The target was a universal stress protein, with this sequence: MYETILVPTDGSSRSRAAANHAIDIASTYGATVHVLSVIDSSDLGLWTSADVPIEQVKEDLRDDAETAIEDVVALADGLDVPSEADIRIGVPSREILDTADEVGADLIVMATHGRTGLRHAILGSTTERVVRVSDVPVLTVRA

The starting minibinder was: MKLIYEGEGISPVAEPYDDDKVTIEFFDDDGDLIATLRVKYNKTVPLVLPEKKKITITVEEEQ

All structures and outcomes here were computed rather than measured, with each effect judged by comparing predicted interfaces.

## Design 1

The starting binder, serving as the template, received Leu37 to Val, Lys40 to Glu and Ile55 to Thr. The predicted verdict was a severely impaired binder. Leu37 had rested against target Leu139, while Lys40 and Ile55 only grazed target Asp135 and Tyr29. The variant could not be placed reliably, so lost hydrophobic reach and repulsion between acids were only possible explanations.

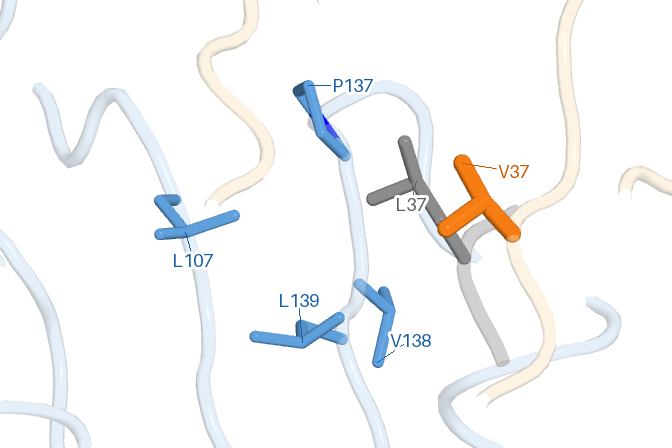
Leu37 to Val laid onto the template's pose, with the old side chain gray, the new one orange, and target Leu107, Pro137 and Leu139 blue. Dashes in these pictures mark polar contacts in a single prediction; some don't hold up in repeat predictions, and the text doesn't count them.

## Design 2

With Asp32 to Gln, Ala35 to Val and Thr36 to Asn, the predicted interaction suffered badly. In the template, Thr36 paired backbone to backbone with target Thr140, and Ala35 sat against target Val141. No dependable complex emerged, but asparagine suits a strand less well than threonine, and valine may have crowded the pairing.

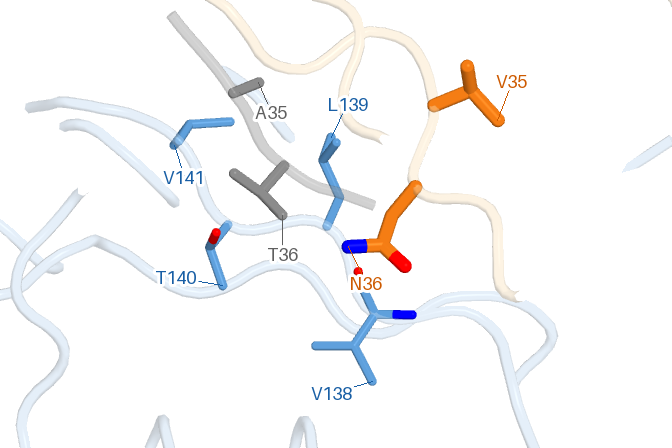
Thr36 to Asn and Ala35 to Val laid onto the template's pose, beside target Val138 through Val141.

## Design 3

With Lys21 to Gly, Glu25 to Trp and Asp32 to His installed, the binder was predicted to be inferior. Trp25 traded a hydrogen bond to target His120 for contact with target Arg119. Binder positions 21 and 38 lost their hydrogen bonds to the target backbone at Ser134 and Val131, which may have outweighed new salt bridges elsewhere.

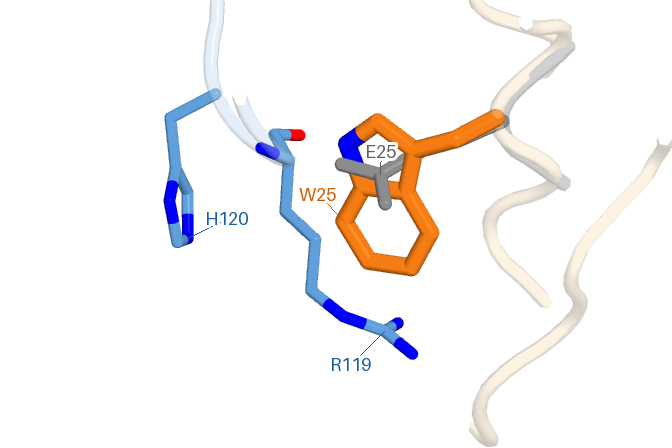
Glu25 to Trp with target Arg119 and His120.

## Design 4

In the presence of Glu25 to Asp, Asp32 to Asn and Arg38 to Tyr, modelled binding appeared unaffected, and the starting template stayed. Tyr38 kept the backbone pairing with target Val138 and lay against target Val131 and Thr140. Arginine's hydrogen bond to the Val131 backbone disappeared, but binder Lys21 took it over and also reached target Arg132. Asp25 lost the bond to target His120, so gains and losses perhaps cancelled.

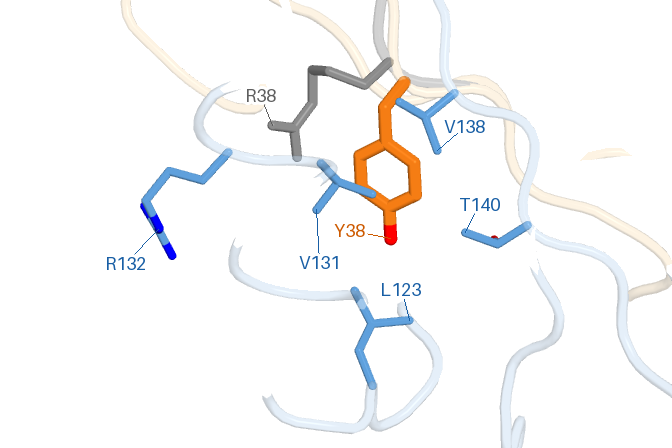
Arg38 to Tyr with target Val131, Arg132, Val138 and Thr140.

## Design 5

For predicted binding, combining Val13 to Ile, Leu33 to Tyr and Arg38 to Tyr was beneficial, and this became the template. Leu33 had touched target His120 and Ala121, whereas Tyr33 lay against target Arg115 and Arg142, whose long, flat-ended side chains suit an aromatic partner. Tyr38 and binder Lys21 behaved as in design 4, and position 13 stayed off the interface. That made Tyr33 a plausible contributor, although it was not tested alone.

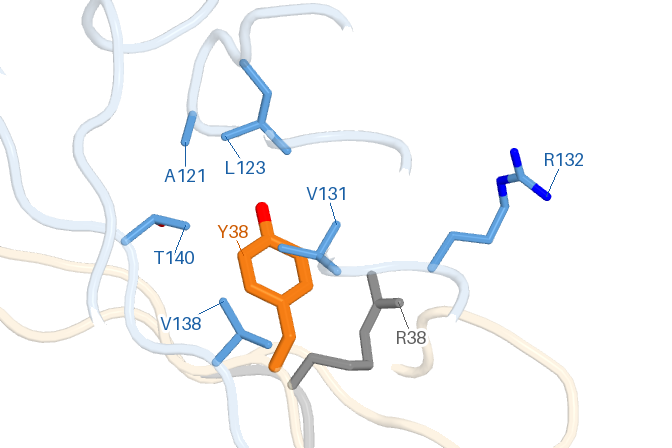
Arg38 to Tyr with target Ala121, Leu123, Val131 and Thr140.

## Design 6

Swapping in Thr36 to Met, Leu37 to Asn and Pro46 to Leu left a much weaker predicted binder. The original residues had paired with target Thr140, covered target Leu139 and nestled against target Tyr2 and Tyr29, respectively. Without a trustworthy pose the cause remained open, though a polar asparagine would be a poor partner for Leu139.

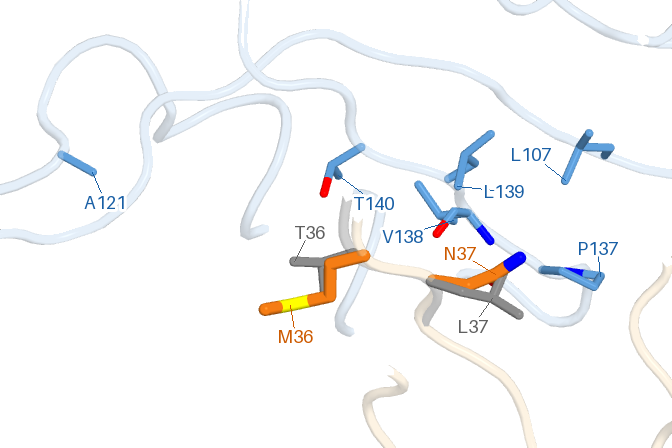
Thr36 to Met and Leu37 to Asn with target Leu107, Leu139 and Thr140.

## Design 7

Next came Glu15 to Arg, Phe27 to Tyr and Ile34 to Leu. The computed verdict was an equivalent binder, and the mutations were not kept. Positions 15 and 27 had only brushed the target, so probably had little to lose. Leu34 lost the backbone pairing with target Arg142, while binder Pro50 regained contact with target His21.

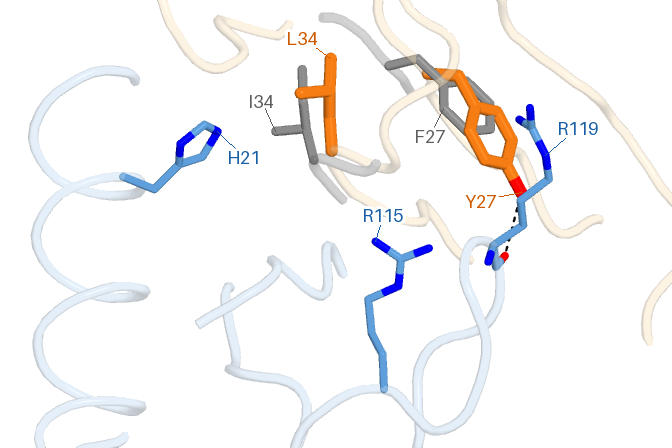
Ile34 to Leu and Phe27 to Tyr with target His21, Arg115 and Arg119.

## Design 8

The modelled interaction of the variant carrying Thr36 to Val, Leu47 to Phe and Val48 to Ser suffered greatly. Val36 and Phe47 preserved their predecessors' contacts. Val48, however, had fitted against Ile25, Thr28 and Tyr29 on a target helix, with a backbone hydrogen bond to target His21. The smaller, polar serine merely skimmed them, a likely part of the loss.

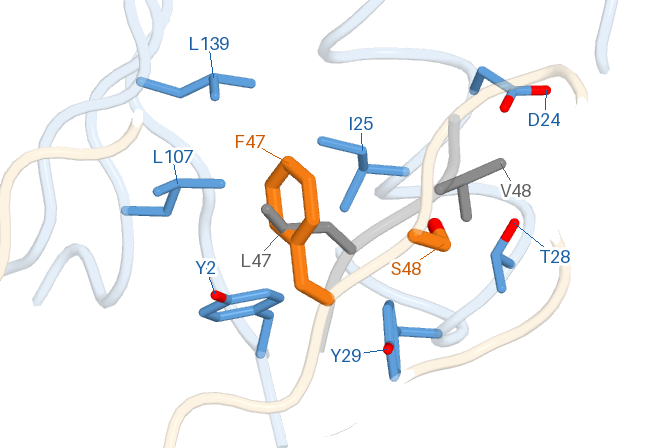
Val48 to Ser and Leu47 to Phe with target Ile25, Thr28, Tyr29 and Leu139.

## Design 9

With Lys21 to Gln, Glu25 to Lys and Tyr38 to Met installed, the binder came out inferior in the prediction. Lys21 had donated hydrogen bonds to the backbone of target Val131, Arg132 and Ser134, at a helix end where exposed carbonyls welcome a positive charge. Glutamine did not maintain them. The charge reversal at position 25 also removed a salt bridge to target Arg115, and Met38 lacked tyrosine's contact with target Thr140. Any of these could have mattered.

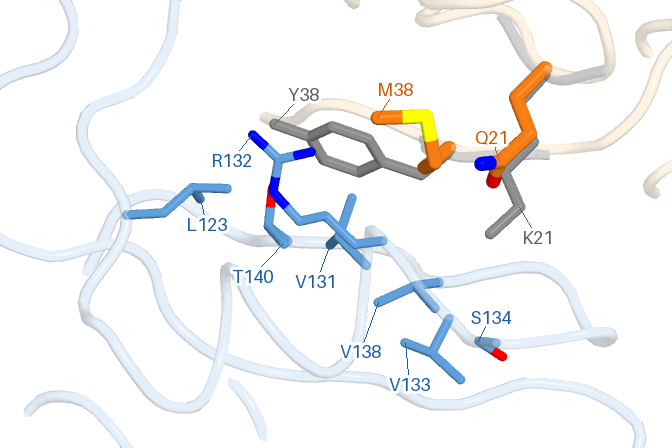
Tyr38 to Met and Lys21 to Gln with target Val131, Arg132, Ser134 and Thr140.

## Design 10

In the presence of Glu25 to Asp, Ile34 to Leu and Leu49 to Phe, predicted binding appeared greatly enhanced, and this became the template. Leu49 had made no lasting contact, but Phe49 set its ring against target His21. Binder Val48 gained contact with target Asp24, although binder Lys52 lost its salt bridge there. Asp25 retained the bridge to target Arg115, and Leu34 the pairing with target Arg142. Both had already appeared in neutral designs, which pointed to Phe49 without isolating it.

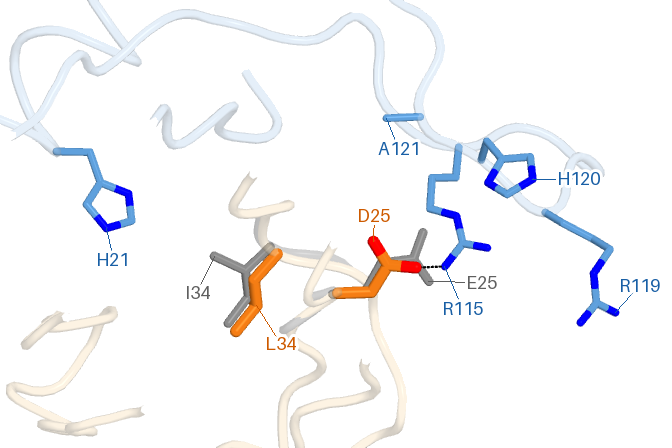
Glu25 to Asp and Ile34 to Leu with target His21, Arg115 and His120.

## Design 11

For computed binding, the combination of Glu15 to Tyr, Pro46 to Glu and Leu47 to Trp was very harmful. Tyr15 reached target His120, and Trp47 spread over target Ile25, Leu107 and Leu139. Yet binder positions 47 and 48 lost their backbone hydrogen bonds to target Tyr29 and His21, and Glu46 lacked proline's packing against target Tyr2. The extra bulk or the missing proline may have displaced this strand.

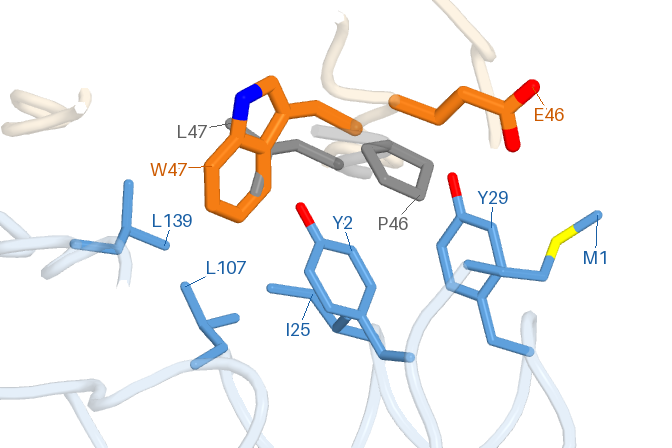
Leu47 to Trp and Pro46 to Glu with target Tyr2, Ile25, Tyr29 and Leu139.

## Design 12

Swapping in Leu37 to Lys, Tyr38 to Ile and Lys54 to Arg was predicted to leave a far weaker binder. The template used these positions to contact target Leu139, Val131 with Thr140, and Thr28, respectively. The variant's placement was too uncertain to read, but burying a charge beside Leu139 would probably be costly.

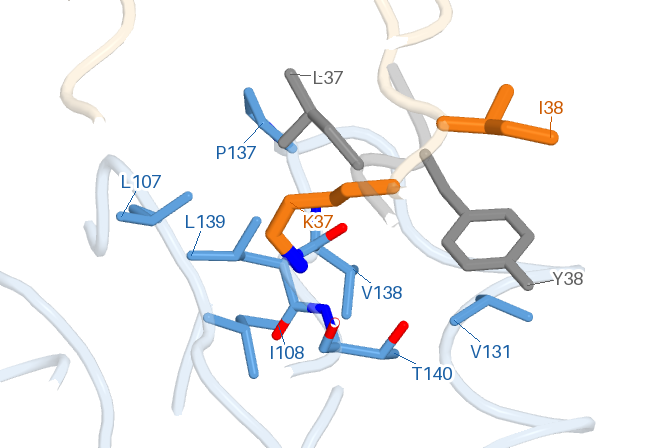
Tyr38 to Ile and Leu37 to Lys laid onto the template's pose, with target Val131, Leu139 and Thr140.

## Design 13

This variant combined Leu37 to Lys, Val39 to Asn and Pro46 to Leu. The predicted verdict was a heavily impaired binder. Again no reliable arrangement was found. Polar groups replaced the hydrophobic partners of target Leu139 and Pro137, and the proline beside target Tyr2 and Tyr29 was gone, so several causes were plausible.

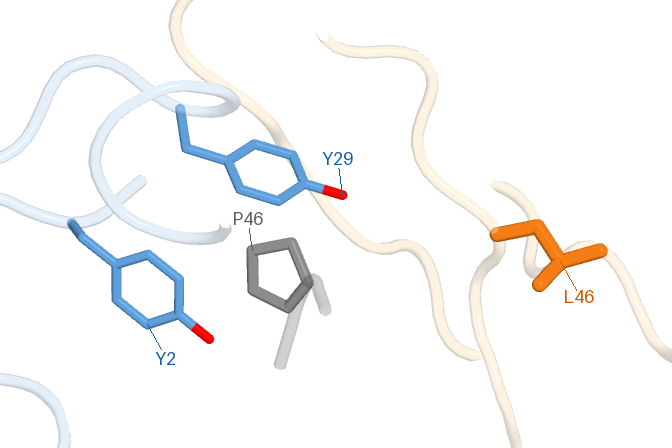
Pro46 to Leu laid onto the template's pose, with target Tyr2 and Tyr29.

## Design 14

After Leu37 to Phe, Lys43 to Met and Phe49 to Gln, the computed interaction suffered sharply. Phe37 touched target Leu107 and Pro137 as well as Leu139, but binder Leu47 lost its hold on Leu139, suggesting crowding. Met43 stayed against target Pro137. Target His21 lost both the ring at binder position 49 and its hydrogen bond with binder Val48.

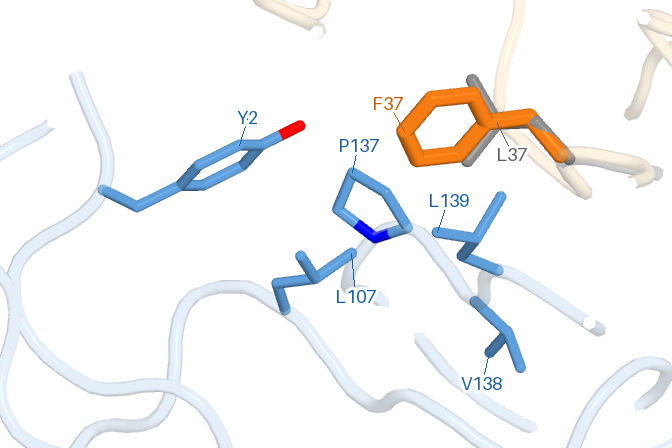
Leu37 to Phe with target Leu107, Pro137 and Leu139.

## Design 15

With Tyr33 to Leu, Lys40 to Gly and Phe49 to Gly installed, the binder was expected to be inferior. Leu33 returned to target His120 and Ala121, and binder Asp25 lost its bridge to target Arg115. The glycines removed a salt bridge to target Asp135 and the packing against target His21. A restored bridge from binder Lys52 to target Asp24 apparently did not compensate.

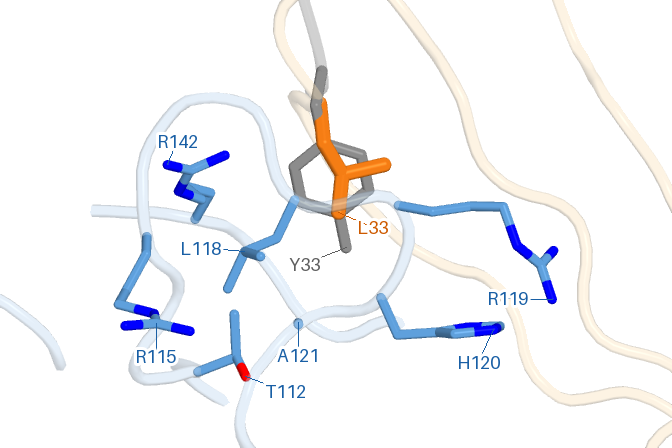
Tyr33 to Leu with target Arg115, His120, Ala121 and Arg142.

## Design 16

In the presence of Phe26 to Ile, Leu34 to His and Leu47 to Tyr, modelled binding appeared strongly diminished. His34 kept the backbone pairing with target Arg142, and position 26 had hardly met the target. Tyr47 added contact with target Ile25, but neighboring binder Val48 lost its hydrogen bond to target His21 and its contact with Asp24. A ring at position 47 may again have disturbed the fit.

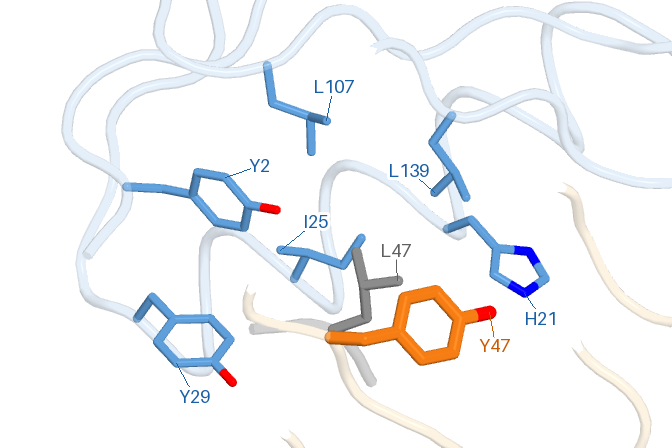
Leu47 to Tyr with target His21, Ile25, Tyr29 and Leu139.

## Design 17

For predicted binding, introducing Glu15 to Arg, Thr23 to Ala and Gln63 to Asn was inconsequential, and the template stayed. Positions 23 and 63 made no persistent target contact before or after. Arg15 settled against target His120, perhaps offsetting the lost salt bridge between binder Asp25 and target Arg115.

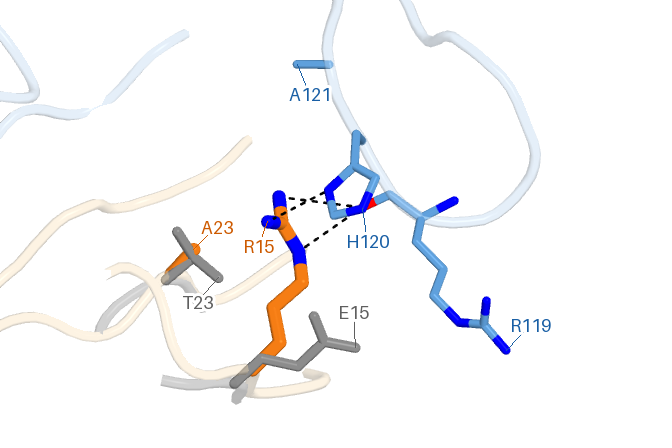
Glu15 to Arg and Thr23 to Ala with target Arg119, His120 and Ala121.

## Design 18

Swapping in Tyr38 to Phe, Val39 to Thr and Lys43 to Glu left a predicted binder about as good as the template, which was retained. Phe38 kept tyrosine's contacts and added target Leu123, suggesting the hydroxyl was dispensable. Thr39, similar in shape to valine, still met target Pro137, while Glu43 let go of it.

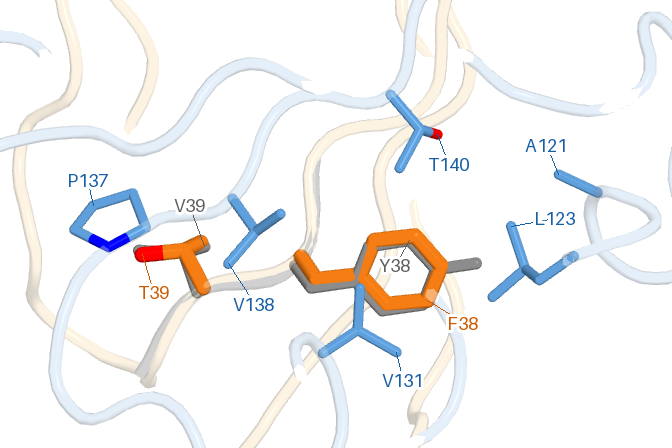
Tyr38 to Phe and Val39 to Thr with target Leu123, Val131, Pro137 and Thr140.

## What the predictions favored

The best was design 10, predicted to bind far better than the start. It carried Val13 to Ile, Glu25 to Asp, Leu33 to Tyr, Ile34 to Leu, Arg38 to Tyr and Leu49 to Phe.

Its sequence was: MKLIYEGEGISPIAEPYDDDKVTIDFFDDDGDYLATLYVKYNKTVPLVFPEKKKITITVEEEQ

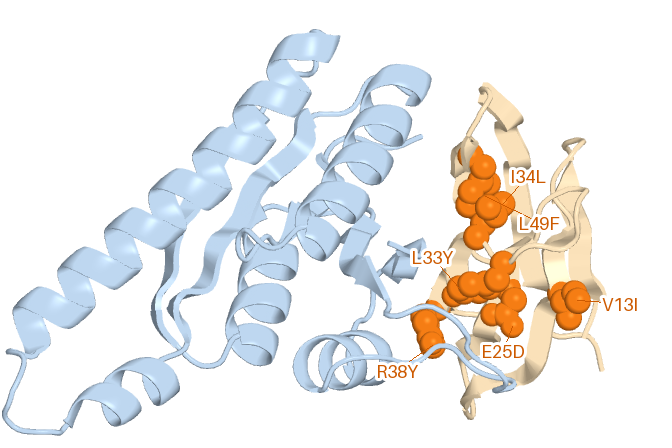
The final complex, with the target pale blue, the binder pale orange and side chains that differ from the start as orange spheres.

Because mutations always came in groups, preferences at single positions remained inferences. The predictions favored a binder strand pairing through positions 34, 36 and 38 with target Arg142, Thr140 and Val138. Around it they favored small Ala35, strand-friendly Thr36, and leucines at 37 and 47 against target Leu139. Binder Pro46 and Val48 supplied compact nonpolar surfaces for target Tyr2 and the nearby helix.

Aromatic rings were favored at binder position 33 beside the target arginines, at 38 over target Val131 and Thr140, and at 49 against target His21. A lysine at binder position 21 suited the target's helix end, and an acid at 25 complemented target Arg115, though that bridge could be lost without a net penalty.

The predictions argued against shrinking, enlarging or adding polarity to binder Leu37, placing rings at 47, replacing Thr36 or Pro46, and putting small or polar residues at 48 and 49. Extra contact from a bulky side chain did not pay when the backbone hydrogen bond between binder Val48 and target His21 was lost with it.